# Mutations of a helical minibinder against a Synergistota acylphosphatase

The target is an acylphosphatase from Synergistota, a small enzyme of a family that hydrolyses acyl phosphates. The binding site lies mainly on its β-strands and adjoining loops, where hydrophobic side chains sit among charged ones. Every structure and binding effect described here is a computational prediction, with no measurement behind it.

Target sequence: MTLIRKRFLVMGTVQGVGFRHFAARMAMKFGVTGWVRNLPDGAVEVHAQGEREAMDKMEQWLRKGPSSATVTRLVVLETPLKDGESSFAIRHH

Starting binder, 63 residues: NINNEELQAYAELLKKLKKKLKKAGKSDKEIRKELMKVFKKLAKNAGISPKIVKIVVRFIMSQ

Predicted complex (target, then binder):
């Protein structure tokens, strides 16, 4: 059992299209914890933690997003694990 | 797309540079200025827009 944590910068037409709502639903489906927020510059930031297989599914979904969105670029950075994280939340900050 | 691969590599390089500058005692303001300077040069060579540079630097600084 190997947990990994990543930060995702999602760029494109990704705000005002339900992206955060769908990201939270997919995270719950895959068993990924973390959070998602809109950035002031129009991008979406996702923090995600889970087992490698679940995280691969989450990353693959983030590259496409919901049908209402257009994802043009994704930057992925590994980050240290966060202890005690048990849910996936939508954040406004 | 080649832009996405280069962008990812540059973001990873800038994350490492941030860590080095922080260890050297640089302030957040100094670090942001240096990341912007370095990334602008790299982005120009790769055809990455200034808007993308700003977005990525902000993302890295928020870590």
């Amino acid at each position: 059992m190997t947990l990994i944590r990543k930060r995702f910068l999602v760029m494109g037409t990704v705000q005002g299209v339900g992206f955060r709502h769908f990201a939270a639903r997919m995270a719950m489906k895959f068993g990924v914890t973390g959070w998602v927020r809109n950035l002031p510059d129009g991008a979406v930031e996702v923090h995600a933690q889970g087992e490698r297989e679940a995280m691969d599914k989450m990353e693959q979904w983030l590259r496409k997003g919901p049908s209402s969105a257009t994802v043009t670029r994704l930057v992925v950075l590994e980050t240290p694990l966060k202890d005690g994280e048990s849910s996936f939340a939508i954040r406004h900050h | 797309n080649i832009n996405n691969e280069e962008l990812q590599a540059y973001a990873e390089l800038l994350k490492k540079l941030k860590k080095k500058l922080k260890k050297a005692g640089k302030s957040d303001k100094e670090i942001r200025k240096e990341l912007m300077k370095v990334f602008k040069k790299l982005a120009k060579n790769a055809g990455i827009s200034p808007k993308i540079v700003k977005i990525v630097v902000r993302f890295i600084m928020s870590q």

From the binder's first helix, Leu7 rests on target Arg73 and Val75, while Gln8 and Lys15 hydrogen-bond to the target backbone at Val76 and Glu78. From its third helix, Ile55 lies against target Leu9, Met11 and Asp41, and Phe59 against Arg7, Phe8, Leu9, Glu45 and Leu77. Mutated residues always belong to the binder. Each variant is built on and compared with the baseline, the best design up to that point.

## Tyr7, Trp8, Met11 and Trp59

With tyrosine in place of Leu7, tryptophan in place of Gln8 and Phe59, and methionine in place of Ala11, predicted binding is greatly reduced. No reliable bound arrangement emerges. All the new side chains are larger and may crowd the strands, though none can be blamed individually.

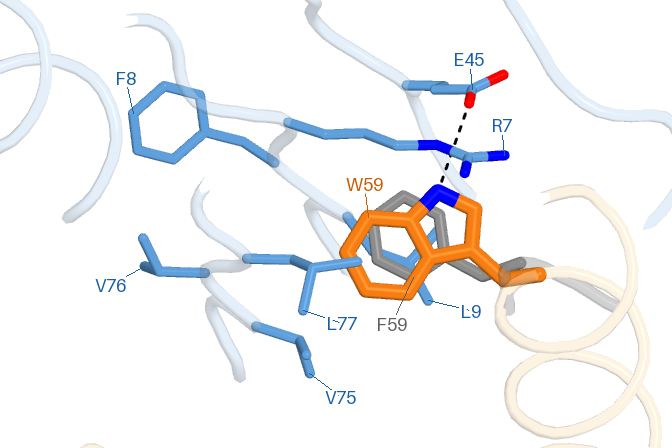
Tryptophan (orange, new) in place of Phe59 (gray, old), with target residues (blue) including Arg7, Leu9 and Leu77. Throughout, dashed lines are the polar contacts of just the one model drawn; the text goes by what most predictions agree on, which may be fewer bonds.

## Gln4, Met12, Phe51 and Thr60

Glutamine in place of Asn4, methionine in place of Glu12, phenylalanine in place of Lys51 and threonine in place of Ile60 are expected to reduce affinity sharply. The binder's placement becomes uncertain. The original residues only graze the target, so their contacts do not explain the loss.

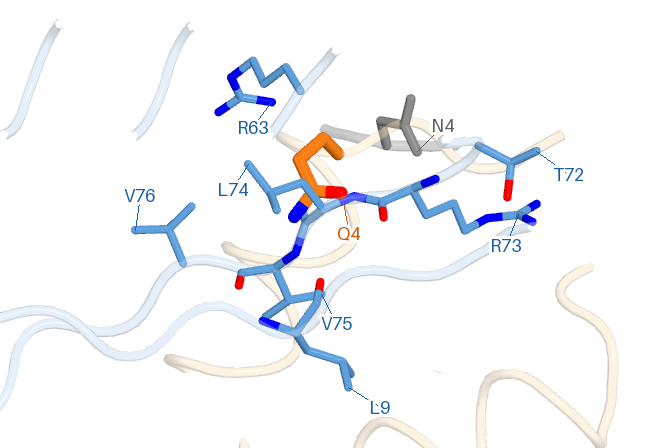
Glutamine in place of Asn4, laid onto the baseline pose, near target Thr72, Arg73 and Leu74.

## Tyr12, Gly52, Met59 and Glu63

Given tyrosine in place of Glu12, glycine in place of Ile52, methionine in place of Phe59 and glutamate in place of Gln63, the modelled interaction gets much weaker. No dependable pose is found. Glycine removes the side chain touching target Arg73 and tends to loosen helices, while methionine lacks the flat ring of Phe59. Either could contribute.

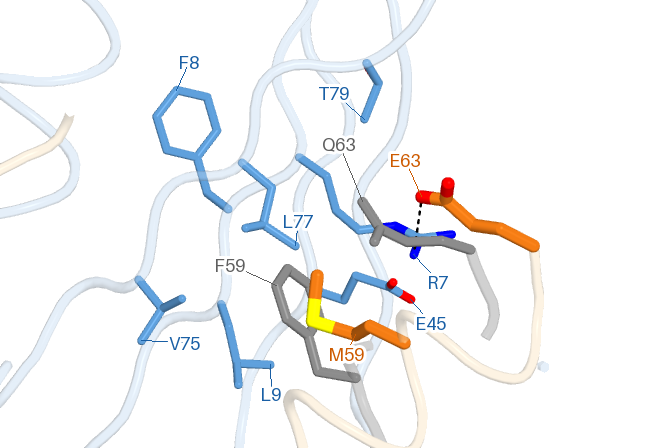
Methionine in place of Phe59 and glutamate in place of Gln63, with target Arg7, Leu9 and Leu77.

## Asp7, Trp59, Gln62 and Glu63

Aspartate in place of Leu7, tryptophan in place of Phe59, glutamine in place of Ser62 and glutamate in place of Gln63 leave predicted binding essentially unchanged. Asp7 trades packing for a salt bridge with target Arg73, and Glu63 forms another with target Arg7. Gln62 hydrogen-bonds to target Arg37, whereas serine bonded to Arg7. Trp59 keeps the phenylalanine's contacts and also reaches Val75, so this patch can apparently accommodate a larger ring. Gains and losses may cancel, and the baseline stands.

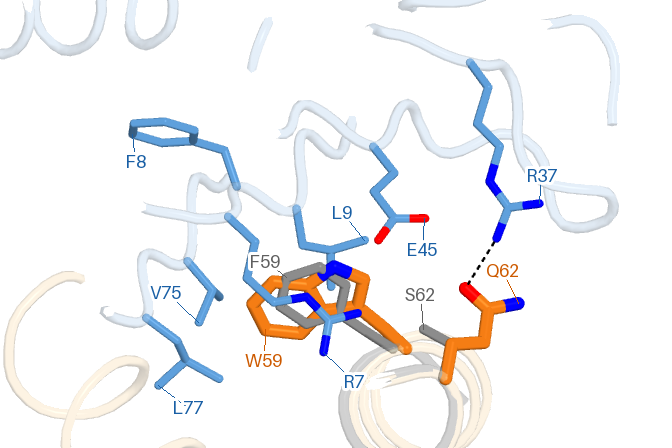
Tryptophan in place of Phe59 and glutamine in place of Ser62, with target Arg7, Arg37 and Val75.

## Asp4, Tyr15, Ile59 and Leu60

For aspartate in place of Asn4, tyrosine in place of Lys15, isoleucine in place of Phe59 and leucine in place of Ile60, the predicted effect is strongly negative. The complex has no trustworthy pose. Branched isoleucine may cover the strands less well than a ring, but the other mutations confound that reading.

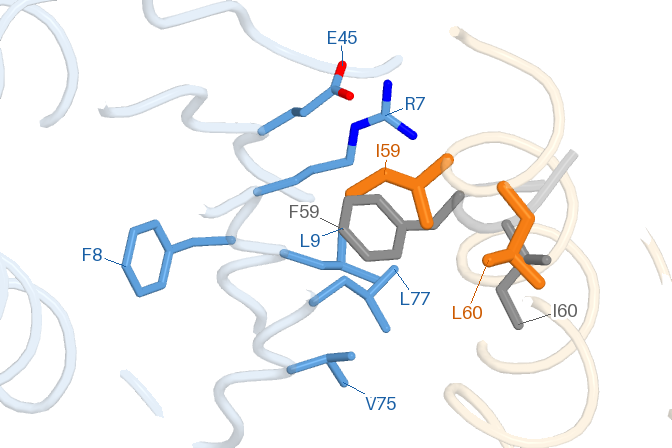
Isoleucine in place of Phe59 and leucine in place of Ile60, with target Arg7, Leu9 and Leu77.

## Asp63

Aspartate in place of Gln63 is predicted to stabilize the complex. The binder's terminal residue still lies against target Arg7 and now also forms a salt bridge with it. Since nothing else is mutated, pairing a carboxylate with the positive guanidinium is the likely cause. Glu63 made the same pairing without a net gain, but alongside other mutations. Asp63 enters the baseline.

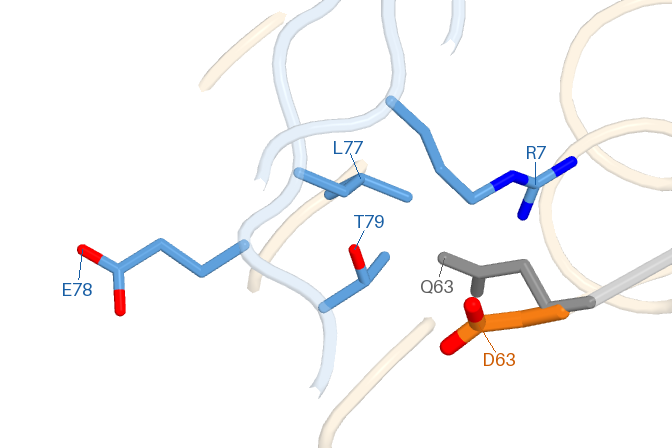
Aspartate in place of Gln63, with target Arg7 and Thr79.

## Arg51

With arginine in place of Lys51, predicted binding is about the same. Lysine only brushes target Asp41, whereas the longer arginine hydrogen-bonds to its backbone. A bond at an exposed loop competes with water, which may be why it adds little. The mutation is not kept.

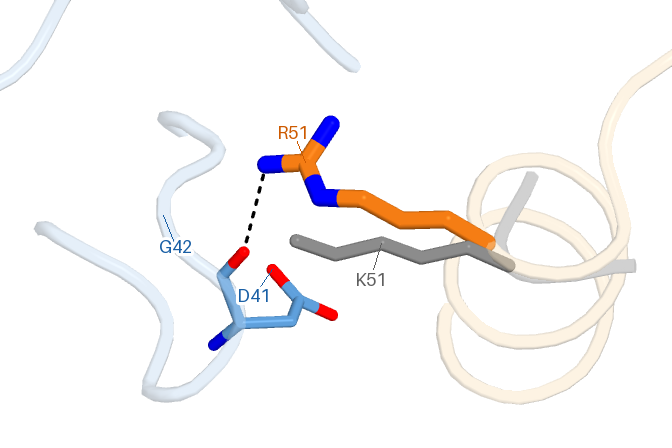
Arginine in place of Lys51, beside target Asp41 and Gly42.

## Val8

Valine in place of Gln8 is expected to reduce affinity greatly. Glutamine packs against target Val76 and hydrogen-bonds to its backbone, while the short, nonpolar valine merely skims Leu74 to Val76. Binder Asn4 and Glu12 gain packing with target Leu74 and Leu77, without making up the difference. The exposed strand backbone seems to need a polar partner with enough reach.

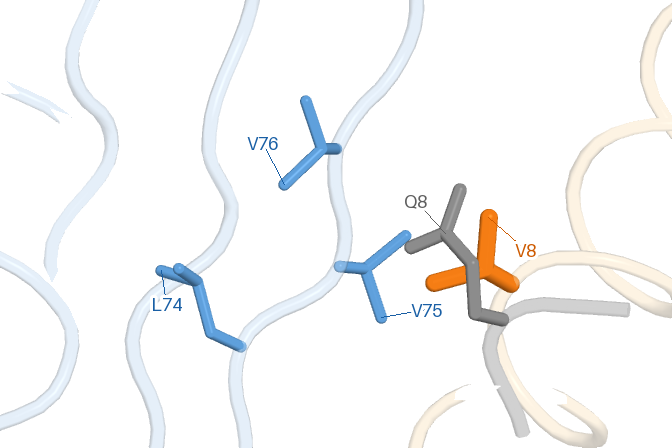
Valine in place of Gln8, facing target Leu74, Val75 and Val76.

## Tyr11, Tyr56, Lys58 and Tyr63

Tyrosine in place of Ala11, Val56 and Asp63, together with lysine in place of Arg58, is predicted to destabilize the complex severely. No convincing pose remains. Tyr63 cannot form the salt bridge with target Arg7, and the arginine that paired with target Asp41 is replaced. Ala11 and Val56 lightly touch the hydrophobic patch around target Val75, where large rings may not fit.

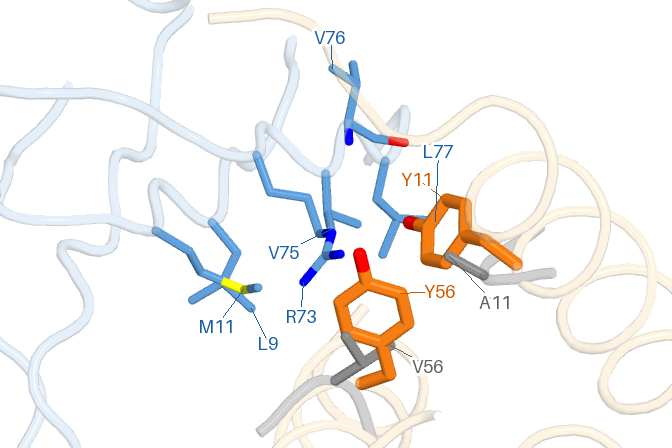
Tyrosine in place of Val56 and Ala11, with target Leu9, Met11, Val75 and Leu77.

## Ser3

Serine in place of Asn3 has a roughly neutral predicted effect. Either residue makes only glancing contact with target Arg73. The backbone of binder Ile2 gains a hydrogen bond to that arginine, while Asn4 and Ile52 lose their packing against it, perhaps an even exchange. The baseline keeps Asn3.

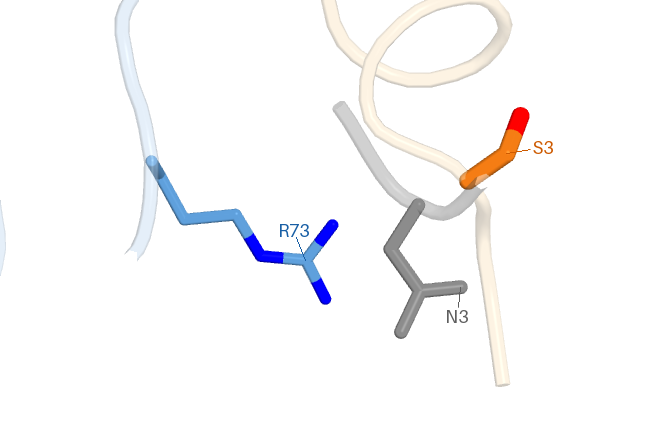
Serine in place of Asn3, near target Arg73.

## Lys7 and Tyr63

With lysine in place of Leu7 and tyrosine in place of Asp63, the modelled interaction gets far weaker. The binder finds no settled position. Lysine brings positive charge toward target Arg73, and tyrosine removes the negative charge beside target Arg7. Both plausibly suit these basic residues poorly, although their effects cannot be separated.

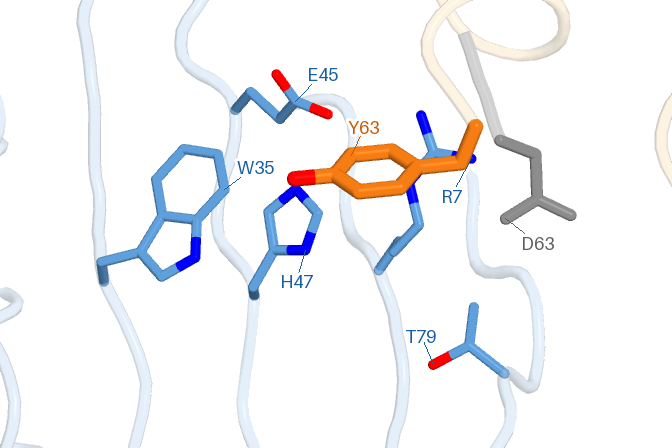
Tyrosine in place of Asp63, with target Arg7, Trp35 and His47.

## Pro1, Gln4, Met52 and Asn62

Proline in place of Asn1, glutamine in place of Asn4, methionine in place of Ile52 and asparagine in place of Ser62 greatly reduce predicted binding. Position 1 makes no lasting contact in either form. Gln4 hydrogen-bonds to the target backbone at Val76, whereas asparagine bonded at Thr72, and binder Gln8 stops packing against Val76. Met52 loosens the contact with target Arg73, and Asn62 loses the hydrogen bond to target Arg7. A shift of the first helix along the strand may be part of the cost.

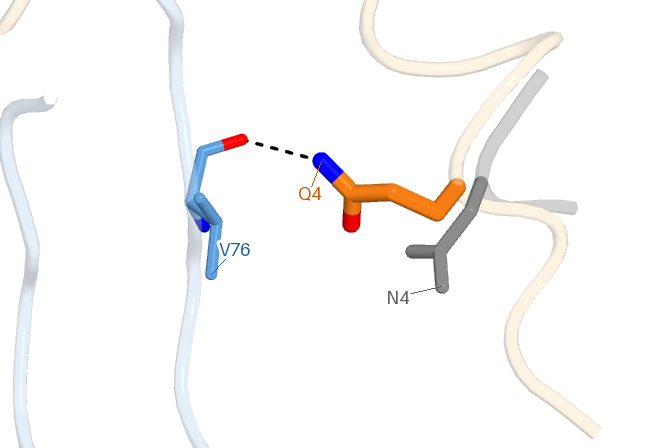
Glutamine in place of Asn4 beside target Val76, with the baseline binder laid onto the variant's pose.

## Arg4, Asp15, Tyr56 and Leu59

The predicted effect of arginine in place of Asn4, aspartate in place of Lys15, tyrosine in place of Val56 and leucine in place of Phe59 is strongly negative. The pose is too uncertain to interpret. Like charges could meet, Arg4 near target Arg73 and Asp15 near target Glu78, and position 59 again loses its ring.

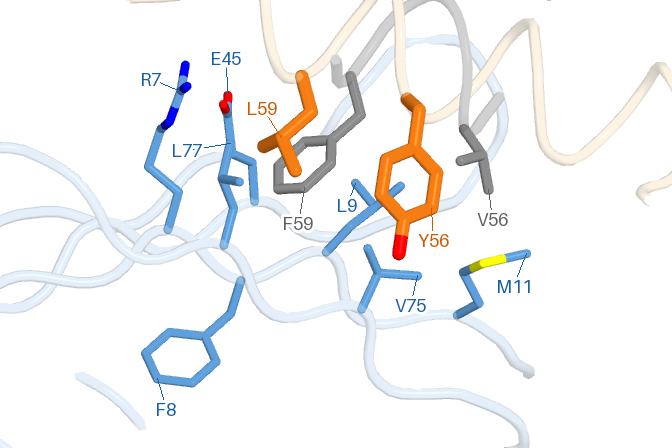
Leucine in place of Phe59 and tyrosine in place of Val56, with target Leu9, Met11 and Val75.

## Arg15 and Met59

With arginine in place of Lys15 and methionine in place of Phe59, expected affinity falls steeply. No reliable complex is modelled. Arginine preserves the charge at position 15, so suspicion falls more on the loss of the ring spanning target Arg7, Leu9 and Leu77, though neither mutation is tested alone.

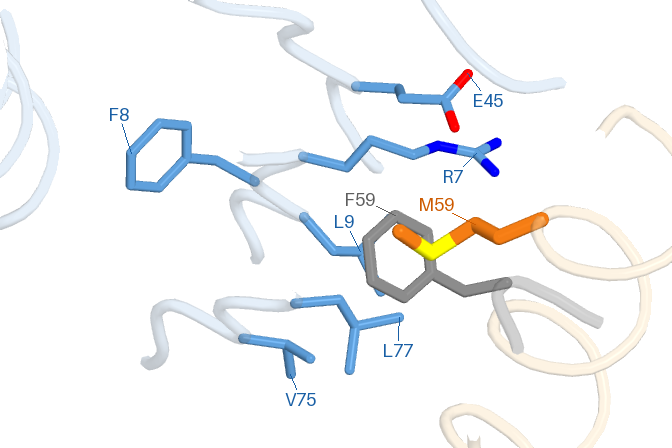
Methionine in place of Phe59, with target Arg7, Leu9, Val75 and Leu77.

## Gln4 and Arg9

Glutamine in place of Asn4 and arginine in place of Ala9 are expected to enhance affinity. Asparagine packs against target Arg73 and hydrogen-bonds to the backbone of Thr72, whereas the longer glutamine bonds to the backbone of Leu74. Position 9 has no persistent target contact before or after, so any effect there is probably indirect. Gln4 also appeared in variants that fared badly, so its value may depend on context, and it cannot take sole credit. Both mutations join Asp63 in the baseline.

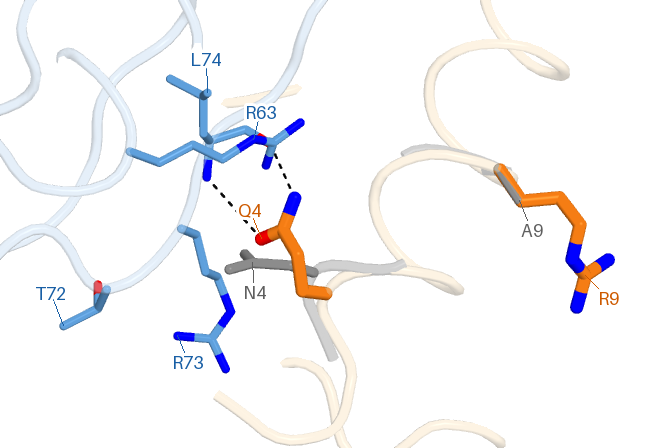
Glutamine in place of Asn4 and arginine in place of Ala9, with target Thr72, Arg73 and Leu74.

## Met4, Gln52, Val55 and Lys59

With methionine in place of Gln4, glutamine in place of Ile52, valine in place of Ile55 and lysine in place of Phe59, predicted binding drops sharply. No credible pose is obtained. Methionine cannot reproduce glutamine's bond to the strand, valine offers less surface to target Leu9 and Met11, and lysine puts positive charge on a largely hydrophobic patch beside target Arg7. Any of these could matter.

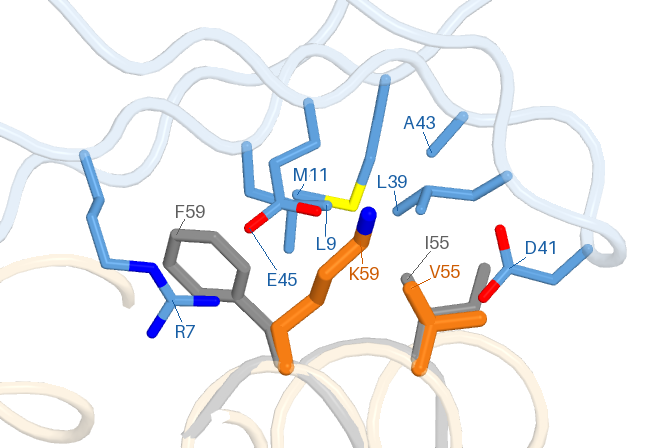
Lysine in place of Phe59 and valine in place of Ile55, laid onto the baseline pose, with target Arg7, Leu9 and Met11.

## Asn15, Arg51, Met52 and Met53

Given asparagine in place of Lys15, arginine in place of Lys51, and methionine in place of Ile52 and Val53, the modelled interaction gets stronger. Asn15 still rests on target Leu77 but gives up the hydrogen bond to the Glu78 backbone. Arg51 bonds to the backbone of target Asp41, as it did alone without clear benefit. Met52 leaves target Arg73 and grazes Met11, while the backbone of binder Ile2 gains a hydrogen bond to Arg73. Position 53 has no stable target contact in either form. These contacts do not single out a cause, and the whole set is carried forward.

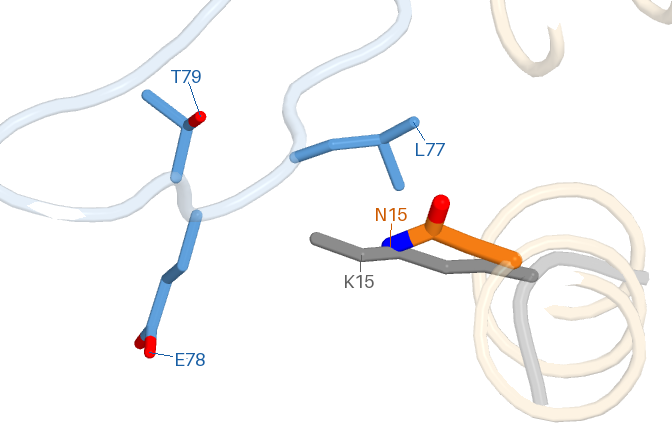
Asparagine in place of Lys15, with target Leu77, Glu78 and Thr79.

## Val8 on the updated baseline

With valine in place of Gln8, predicted binding is reduced. The hydrogen bond and packing at target Val76 again disappear, leaving a faint contact with Leu74. Binder Arg58 also loses its salt bridge with target Asp41. Losses on both backgrounds suggest that Gln8 helps hold the binder against the strand, and it is retained.

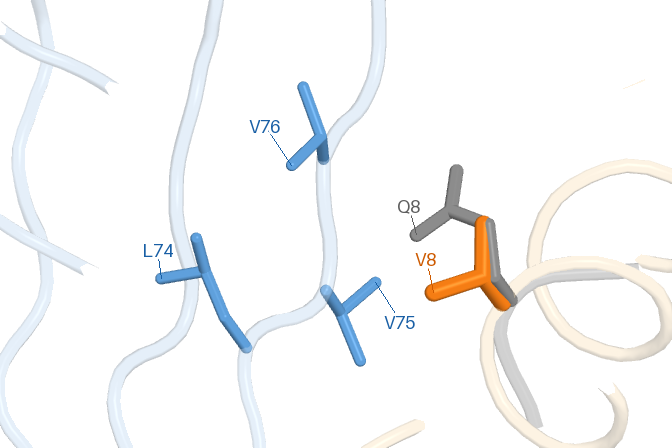
Valine in place of Gln8, with target Leu74, Val75 and Val76.

## The resulting design

The best design carries Gln4, Arg9, Asn15, Arg51, Met52, Met53 and Asp63. Its interface is modelled with confidence, and its predicted binding is much stronger than that of the starting binder.

Final sequence: NINQEELQRYAELLNKLKKKLKKAGKSDKEIRKELMKVFKKLAKNAGISPRMMKIVVRFIMSD

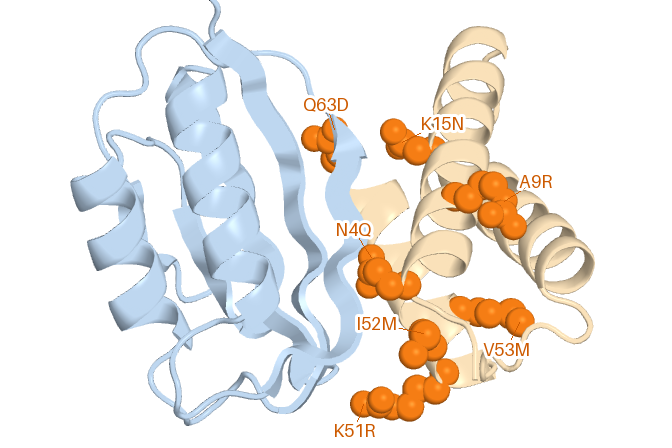
The whole final complex, with the target pale blue, the binder pale orange and side chains that differ from the start as orange spheres.

## What the target wants from a binder

The predictions favor an aromatic ring at binder position 59, covering target Arg7, Phe8, Leu9, Val75 and Leu77. Phenylalanine serves, and tryptophan is tolerated in one combination. Every non-aromatic replacement accompanies a large predicted loss, though always with other mutations. Leu7 and Ile55 supply the surrounding hydrophobic packing.

Polar side chains are favored where the target exposes its backbone. Gln8, bonded to target Val76, has the clearest support, and Gln4 at target Leu74 fits the same pattern less conclusively. Charges are best complemented: Asp63 pairs with target Arg7, which binder Ser62 also hydrogen-bonds, and Arg58 pairs with target Asp41.

The predictions argue against valine at position 8 and, on the weaker evidence of combined mutations, against bulky residues at 11 and 56, tyrosine at 63, and positive charge facing target Arg7 or Arg73.